# Designing a minibinder for the U11/U12 snRNP 25 kDa protein

A lone tyrosine marks one end of this site on the U11/U12 small nuclear ribonucleoprotein 25 kDa protein. It sits beside a glutamate on a short, partly hydrophobic helix, which follows a leucine-rich loop. The binder has 63 residues and meets this surface with two helices. All structures and binding effects here come from computation, and none has been measured.

Target sequence: MVVQDPLLCDLPIQVTLEEVNSQIALEYGQAMTVCVCKMDGEVMPVVVVQNATVLDLKKAIQRYVQLRQEREGGIQHISWSYVWRTYYLTFVGEKLTEDRKKLRDYGIRNRDEVSFIKKLRQK

Starting binder: MSKEEILEEAIRIFVIQFRAIKLYLEETLLRNGKESEYRKRLRELYEILRDFLEFVDEVRRSQ

Computed backbone of the complex, before any changes:
Amino acid sequence: MVVQDPLLCDLPIQVTLEEVNSQIALEYGQAMTVCVCKMDGEVMPVVVVQNATVLDLKKAIQRYVQLRQEREGGIQHISWSYVWRTYYLTFVGEKLTEDRKKLRDYGIRNRDEVSFIKKLRQK
Amino acid sequence: MSKEEILEEAIRIFVIQFRAIKLYLEETLLRNGKESEYRKRLRELYEILRDFLEFVDEVRRSQ
Repeated sequence: MVVQDPLLCDLPIQVTLEEVNSQIALEYGQAMTVCVCKMDGEVMPVVVVQNATVLDLKKAIQRYVQLRQEREGGIQHISWSYVWRTYYLTFVGEKLTEDRKKLRDYGIRNRDEVSFIKKLRQK
Repeated sequence: MSKEEILEEAIRIFVIQFRAIKLYLEETLLRNGKESEYRKRLRELYEILRDFLEFVDEVRRSQ
């Protein structure tokens, strides 16, 4: 059985300077990996600076998805405004509702898992 | 072969070598409990890749 670890994934042949700089920042302890779990069970290893806010994480998720789509040839137009109006990010049951609050202030550390949860409808 | 095709092929070859070296470091250092040394070598390897990609970008811009 092969254990999947986002940090064990090889760099793609279409590697970018942005991705390499992110890996360097990880190796110098200036960044951390947040494991963002999609609703389909896929885990996205998203890199952010150590003092990143929730907003920084949202932007990093958007960039990660954009790079994946460009690289894999799939074109899916995503309305990120719809996504963020429809879903919270959650960490161990706590909703990440404050865009300006740091991930570390929610207790999020390197390799921690963050998930999407659909917001309750209001009628 | 166009200039861009040559650069893309050079990147492909470089990344393949990068992957091979990284695997070698994992097998010889990380798996032997020398994590600190592995991390140092890994940083150096990524910095070499960064320098290479920066050079490629410079070549693209110089024309």

At the start, binder helix 1 lies against the target loop at Asp10, Leu11 and Ile13, while helix 2 follows the target helix from Leu17 to Tyr28. Each round edits the current lead, initially the starting binder, and is compared with it. Edits always refer to binder residues, and target residues are labelled as such.

## The middle of helix 2 and the flanks of helix 1

Round 1 tries Tyr46Glu/Glu54Lys, which loses heavily on predicted affinity. In the current lead, helix 2 rests Tyr46 against target Leu11, Gln23, Ile24 and Glu27, and Glu54 against target Leu17. The variant has no reliable pose. A carboxylate among hydrophobic residues and near another acid is a plausible cause, though the edits are not separated.

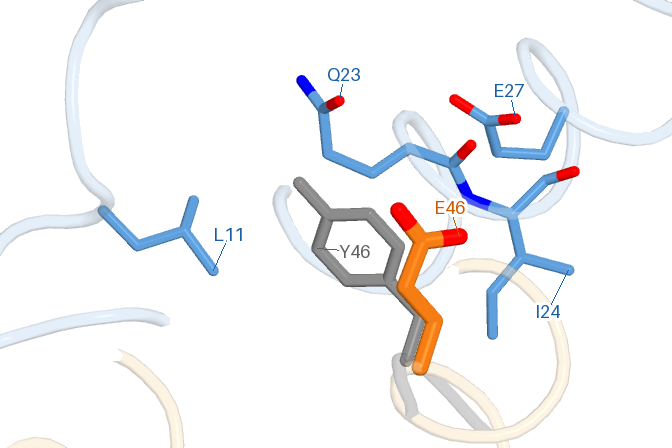
Tyr46Glu, laid onto the earlier design's pose near target Leu11, Gln23, Ile24 and Glu27, with the old side chain gray, the new one orange and target residues blue. In every panel, a dashed line is a polar contact in that particular model; the text counts only contacts that most of the models share.

In round 2, the Met1Pro/Leu23Arg form is predicted to grip the target about as tightly as the current lead, which stays. Neither the N-terminal residue nor position 23 in helix 1 holds a steady contact before or after, which probably explains the tie. Binder Arg19 does pick up target Ile13.

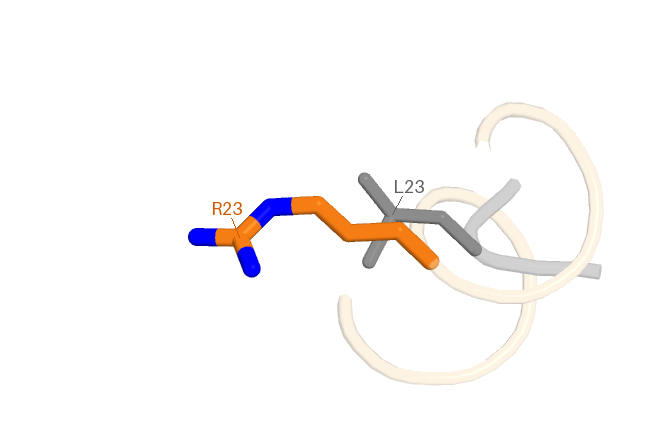
Leu23Arg, with no target residue close enough to draw.

With Ile11Ala/Arg43Asn introduced in round 3, computed affinity falls sharply. Binder Ile11 in helix 1 only grazes target Ile13, whereas Arg43 in helix 2 lies against target Glu27 and Tyr28. No dependable pose remains. Losing the arginine's reach could matter, as could losing isoleucine's bulk within the binder.

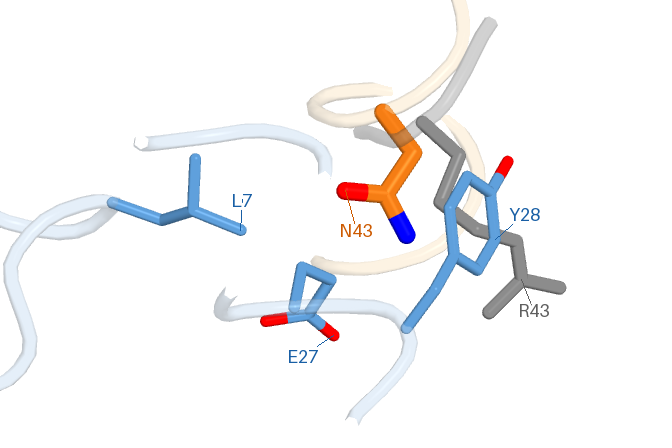
Arg43Asn with target Leu7, Glu27 and Tyr28.

## Facing the target loop and Tyr28

Round 4 brings Arg19Asn/Arg43Gly; predicted affinity increases, and this becomes the current lead. In helix 1, Asn19 keeps the arginine's contact with target Asp10 and its hydrogen bond to the target Leu11 backbone, and now packs against Leu11 too. Gly43 barely reaches the target helix, while binder Tyr46 gains target Val20. A compact amide may suit the loop, but the gain belongs to the pair. Arg43 is evidently not essential in this setting.

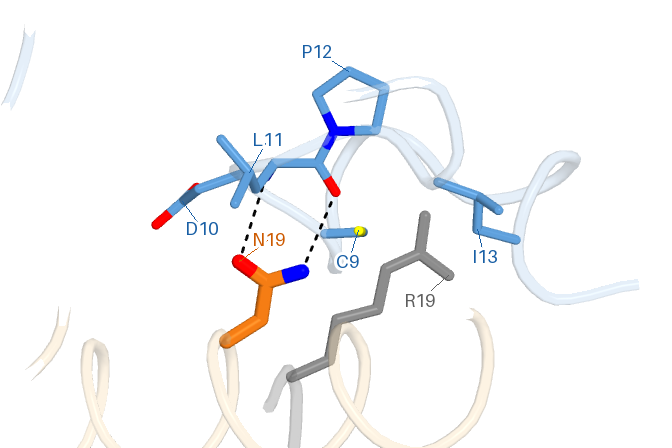
Arg19Asn beside target Asp10, Leu11, Pro12 and Ile13.

The Phe14Ala/Glu47Phe variant of round 5 loses to the current lead on modelled affinity. Position 14 in helix 1 has no steady contact either way. In helix 2, Phe47 still touches target Ile24 and Tyr28 but cannot make the glutamate's hydrogen bond to Tyr28. Binder Tyr46 also loses target Val20, although Lys22 gains a bond to the target Leu7 backbone. The missing tyrosine bond is a reasonable suspect.

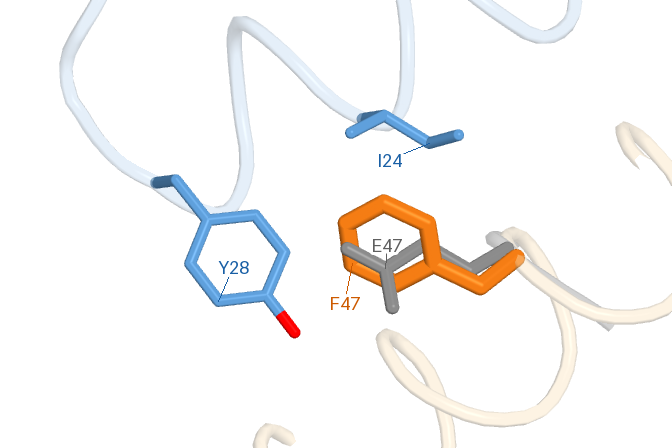
Glu47Phe with target Ile24 and Tyr28.

In round 6, the Val15Glu/Leu42Val form is expected to grip less tightly. Position 15 in helix 1 trades target Ile13 for Leu11 and Pro12, while position 42 in helix 2 still meets target Glu27. Binder Arg12 loses target Ile13, Phe18 loses target Leu11, and Asn19 loses its hydrogen bond. A charge on this hydrophobic stretch may unsettle helix 1, though the shorter Val42 could contribute.

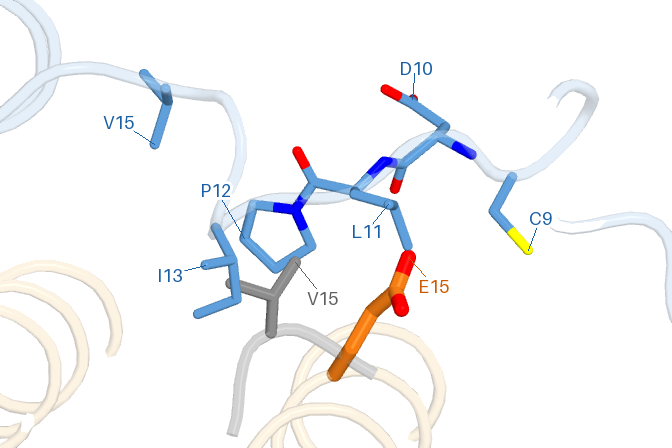
Val15Glu beside target Leu11, Pro12, Ile13 and Val15.

With Val15Thr alone in round 7, predicted affinity falls. The threonine touches target Leu11 instead of Ile13, and binder Arg12 again loses Ile13. Threonine is shaped much like valine but has a hydroxyl in place of a methyl, so this position appears to prefer a nonpolar side chain.

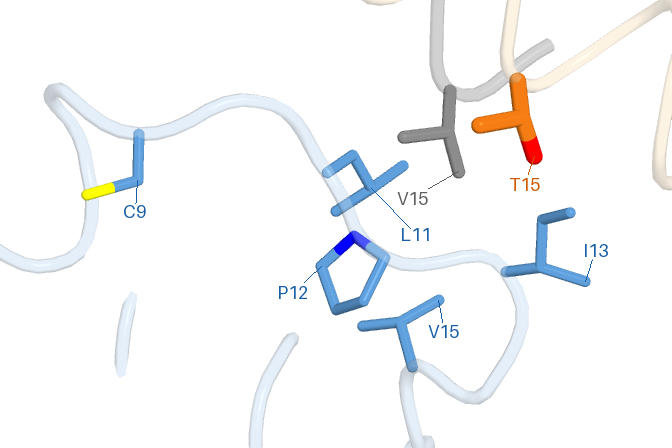
Val15Thr beside target Leu11, Pro12 and Ile13.

## Where both helices meet the target

Round 8 brings Glu8Arg/Tyr46Leu; computed affinity increases, and both edits are carried forward. Position 8 in helix 1 has no steady contact with either side chain. Leu46 keeps target Gln23 and Ile24 but gives up Val20. Binder Lys22 now packs on target Leu8, and binder Glu26 and Leu30 reach target Leu7, while Asn19 and Glu47 lose some packing. The smaller residue at 46 may let the loop settle against helix 1, although this pair cannot establish that.

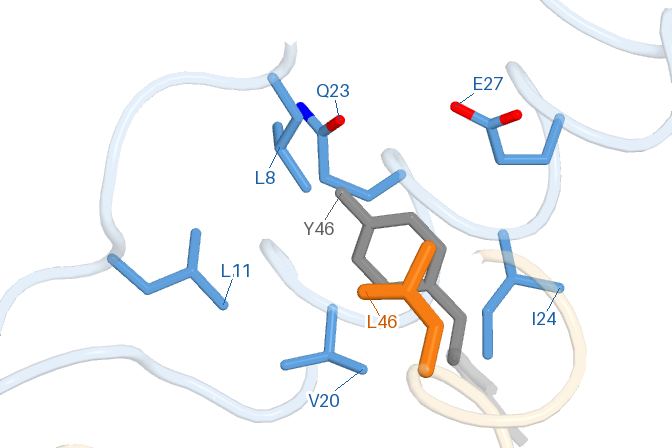
Tyr46Leu among target Leu8, Leu11, Val20, Gln23, Ile24 and Glu27.

In round 9, Gly43Asp/Asp57Asn loses by a wide margin on predicted affinity. Where glycine hardly touched the target, Asp43 puts a negative charge close to target Glu27, and binder Glu47 stops packing on target Tyr28. Position 57, further along helix 2, only brushes target Leu17 in both forms. Charge repulsion is the likelier explanation.

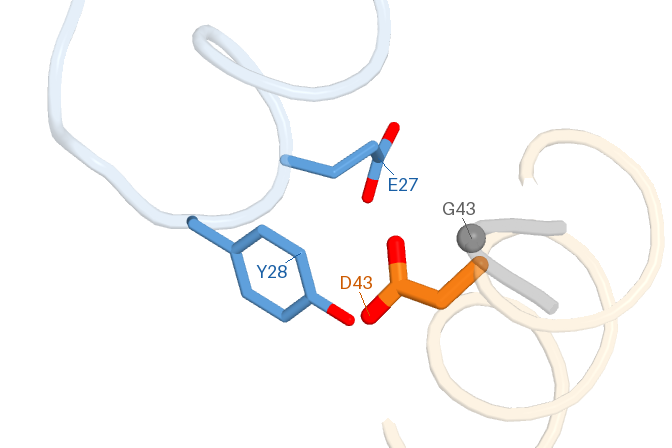
Gly43Asp near target Glu27 and Tyr28.

The Asn19Tyr form in round 10 is modelled as gripping far less tightly. Tyrosine retains the hydrogen bond to the target Leu11 backbone but packs on Leu8 and Leu11 instead of Asp10. Binder Lys22 loses both its bond to the target Leu8 backbone and its salt bridge with target Asp10, and binder Val15 loses target Leu11. The ring probably disrupts the surrounding polar network, so keeping its own hydrogen bond is not enough.

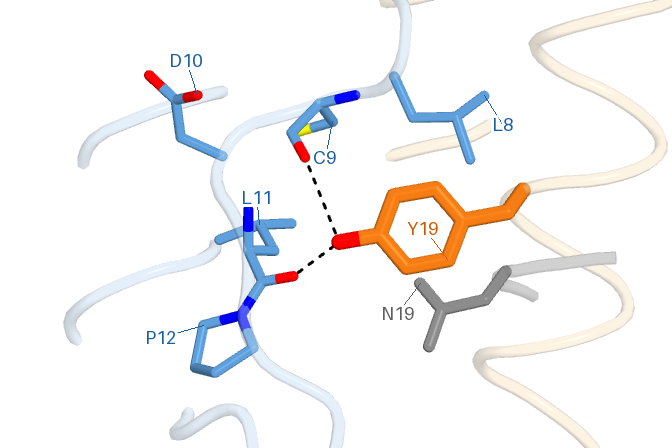
Asn19Tyr beside target Leu8, Cys9, Asp10 and Leu11.

With Leu42Glu introduced in round 11, predicted affinity drops steeply. The leucine lies against target Leu8 and Glu27, and the variant yields no trustworthy pose. Glutamate would suit neither neighbour, offering a charge to the leucine and repelling the acid.

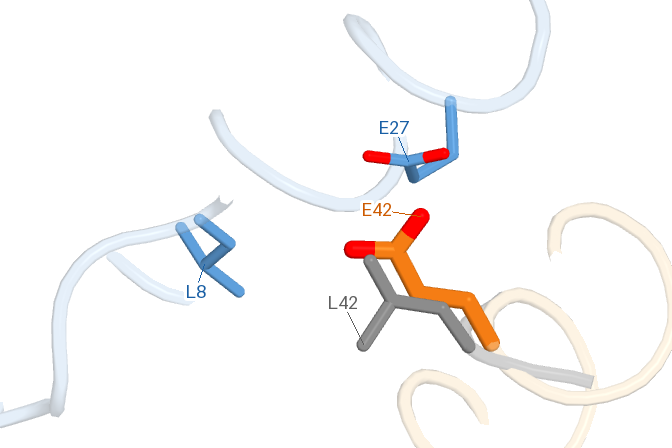
Leu42Glu, laid onto the earlier design's pose near target Leu8 and Glu27.

## Along the target helix

Round 12 tries Leu46Tyr/Arg50Gln; computed affinity decreases greatly. Tyr46 adds target Leu11 to Gln23 and Ile24. One turn along helix 2, Gln50 keeps target Ile24 and hydrogen-bonds to target Asn21, but loses the arginine's contact with target Leu17. Binder Lys22 lets go of target Leu8 and Asp10. The new contacts apparently fail to repay these losses, whichever edit causes them.

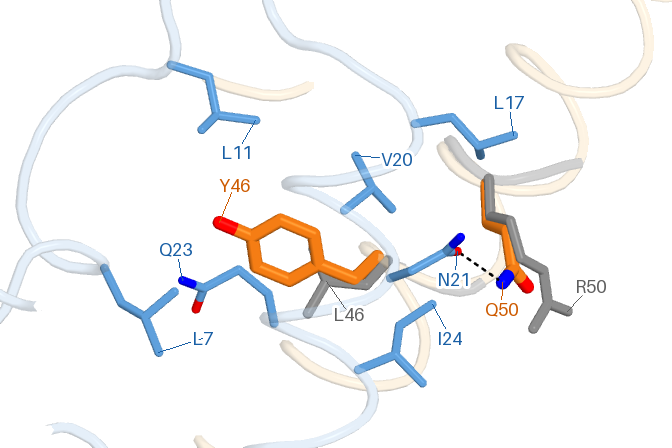
Leu46Tyr/Arg50Gln with target Leu11, Leu17, Asn21, Gln23 and Ile24.

In round 13, Gly43Arg wins on predicted affinity and becomes the current lead. The restored arginine lies against target Glu27 and Tyr28, which glycine scarcely reached, although binder Glu47 loses its packing on Tyr28. A long, positive side chain should complement both the acid and the ring, and arginine favors a helix more than glycine does. This suggests that Asn19 drove the gain in round 4.

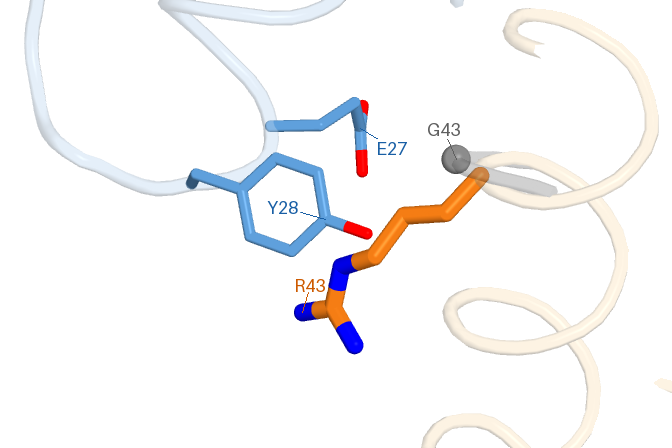
Gly43Arg with target Glu27 and Tyr28.

The Arg39Ala/Leu49Phe form in round 14 is predicted to grip less tightly. Both positions are in helix 2. Ala39 gives up the salt bridge to target Glu27, while Phe49 extends the leucine's contact with target Val20 to target Leu11 and Val15. The extra packing may not offset the lost charge pair, or the ring may itself fit poorly.

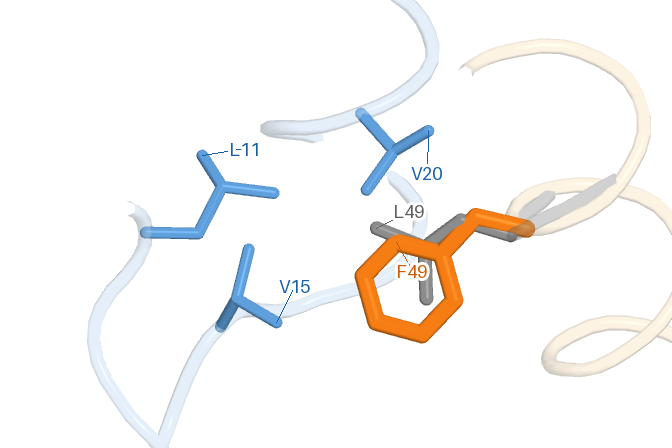
Leu49Phe among target Leu11, Val15 and Val20.

With Leu46Tyr/Glu47Tyr in round 15, modelled affinity falls a long way. Tyr46 meets target Gln23 and Ile24 just as leucine does, while Tyr47 swaps the hydrogen bond to target Tyr28 for packing on Ile24 and Tyr28. Binder Phe18 loses target Leu8, and Lys22 loses its salt bridge. The variant thus seems to pay at both the helix and the loop.

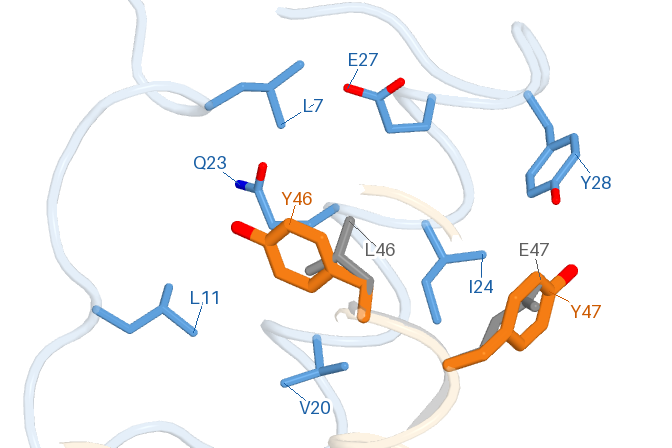
Leu46Tyr/Glu47Tyr with target Gln23, Ile24, Glu27 and Tyr28.

Round 16 brings Glu26Gln/Leu49Gly; predicted affinity decreases. In helix 1, position 26 leaves target Leu7 and only skims Leu8. Gly49 retains little of the leucine's contact with target Val20, probably leaving a gap and loosening helix 2. Binder Arg31 and Arg39 find target Val2 and Asp5, respectively, apparently without making up the difference.

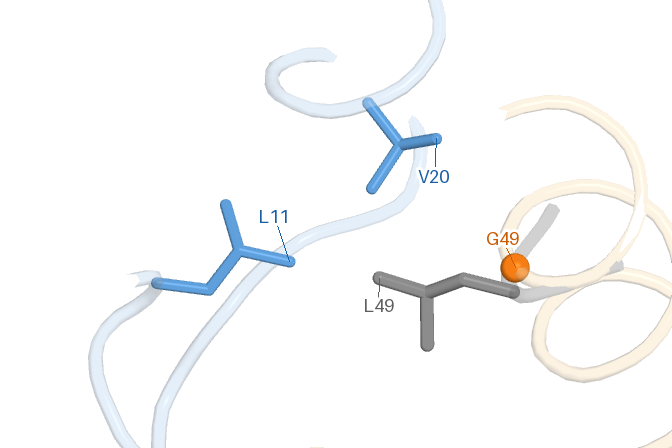
Leu49Gly near target Leu11 and Val20.

## Around target Glu27, Ile24 and Tyr28

In round 17, Arg39Tyr/Leu42Tyr loses heavily to the current lead on computed affinity. Tyr39 barely reaches target Glu27, so the salt bridge goes, while Tyr42 still packs on that residue. Binder Phe18 loses target Leu8, and Lys22 loses its polar links to target Leu8 and Asp10. Lost charge pairing and crowding of the loop could both contribute.

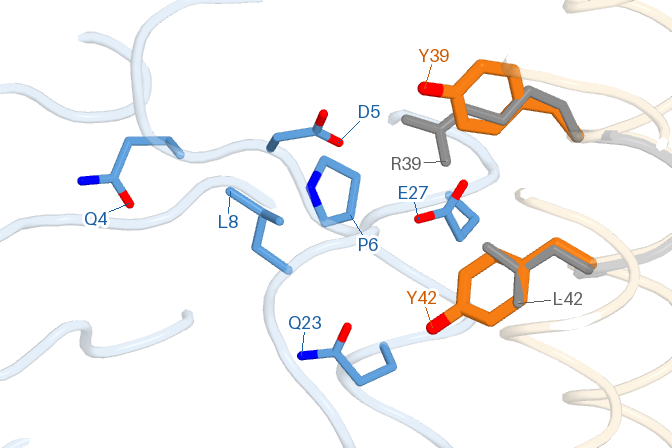
Arg39Tyr/Leu42Tyr with target Asp5, Leu8, Gln23 and Glu27.

The Leu46Tyr form in round 18 is expected to grip less tightly. Both side chains touch target Gln23 and Ile24, but with tyrosine, binder Phe18 and Lys22 stop packing on target Leu8 and the salt bridge to target Asp10 disappears. This single edit supports a role for Leu46 in round 8, probably in leaving room for the loop.

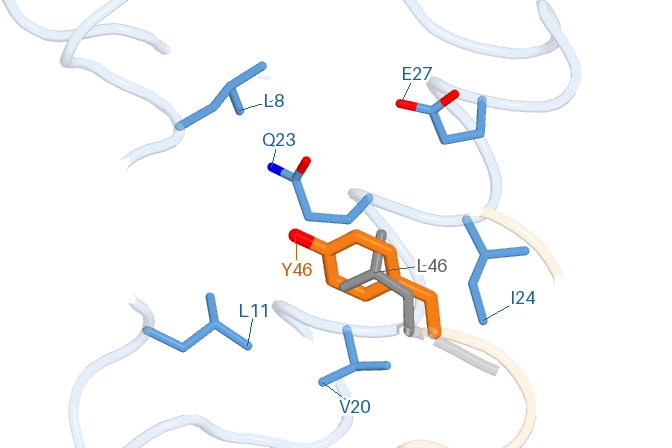
Leu46Tyr among target Leu8, Leu11, Gln23 and Ile24.

With Glu47Phe alone in round 19, predicted affinity falls. The ring packs on target Ile24 and Tyr28 at the expense of the hydrogen bond to Tyr28. Binder Arg39 and Arg43 gain salt bridges to target Asp5 and Glu27, respectively, but Phe18 and Lys22 lose packing on target Leu8. As in rounds 5 and 15, an aromatic residue seems a poor trade for the hydrogen bond acceptor.

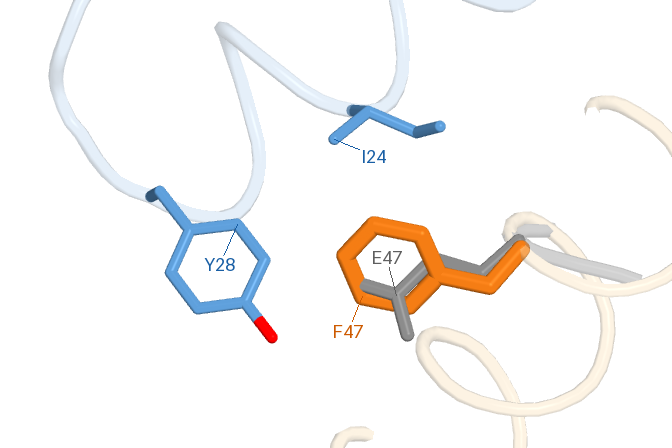
Glu47Phe next to target Ile24 and Tyr28.

## What this target wants

The best design is the lead from round 13, carrying Glu8Arg/Arg19Asn/Tyr46Leu relative to the start. It is predicted to bind far better than the starting binder, with a confidently modelled interface.

Final binder: MSKEEILREAIRIFVIQFNAIKLYLEETLLRNGKESEYRKRLRELLEILRDFLEFVDEVRRSQ

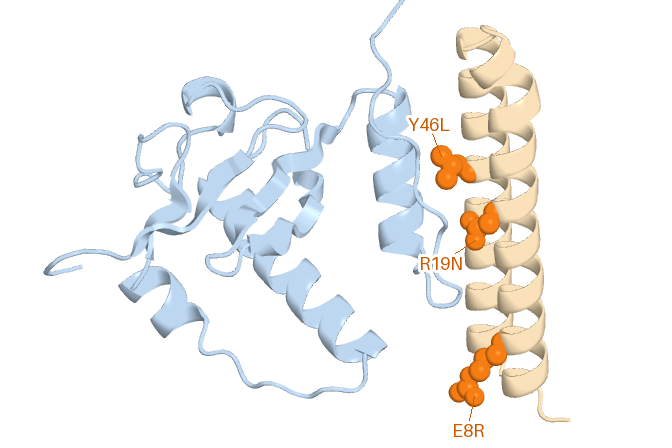
The final complex, with the target pale blue, the binder pale orange and side chains that differ from the start as orange spheres.

On helix 1, the predictions favor nonpolar Val15 against target Leu11 and Ile13, and compact, polar Asn19 bonding to the target Leu11 backbone. Binder Phe18 and Lys22 are never edited, but their hold on target Leu8 and, for Lys22, Asp10 repeatedly weakens in poorer variants. Arg8 has no steady contact and no demonstrated benefit of its own.

On helix 2, they favor leucines at 42 and 46, Arg43 beside target Glu27 and Tyr28, and Glu47 hydrogen-bonding to that tyrosine. Arg39 for target Glu27, Leu49 for target Val20 and Arg50 for target Leu17 and Ile24 also look worth keeping, though they are changed only in pairs.

The predictions argue against acids near target Glu27, polar residues at binder position 15, and aromatic rings at 19, 46 or 47. A larger side chain can add contacts of its own while costing the binder its hold on the target loop.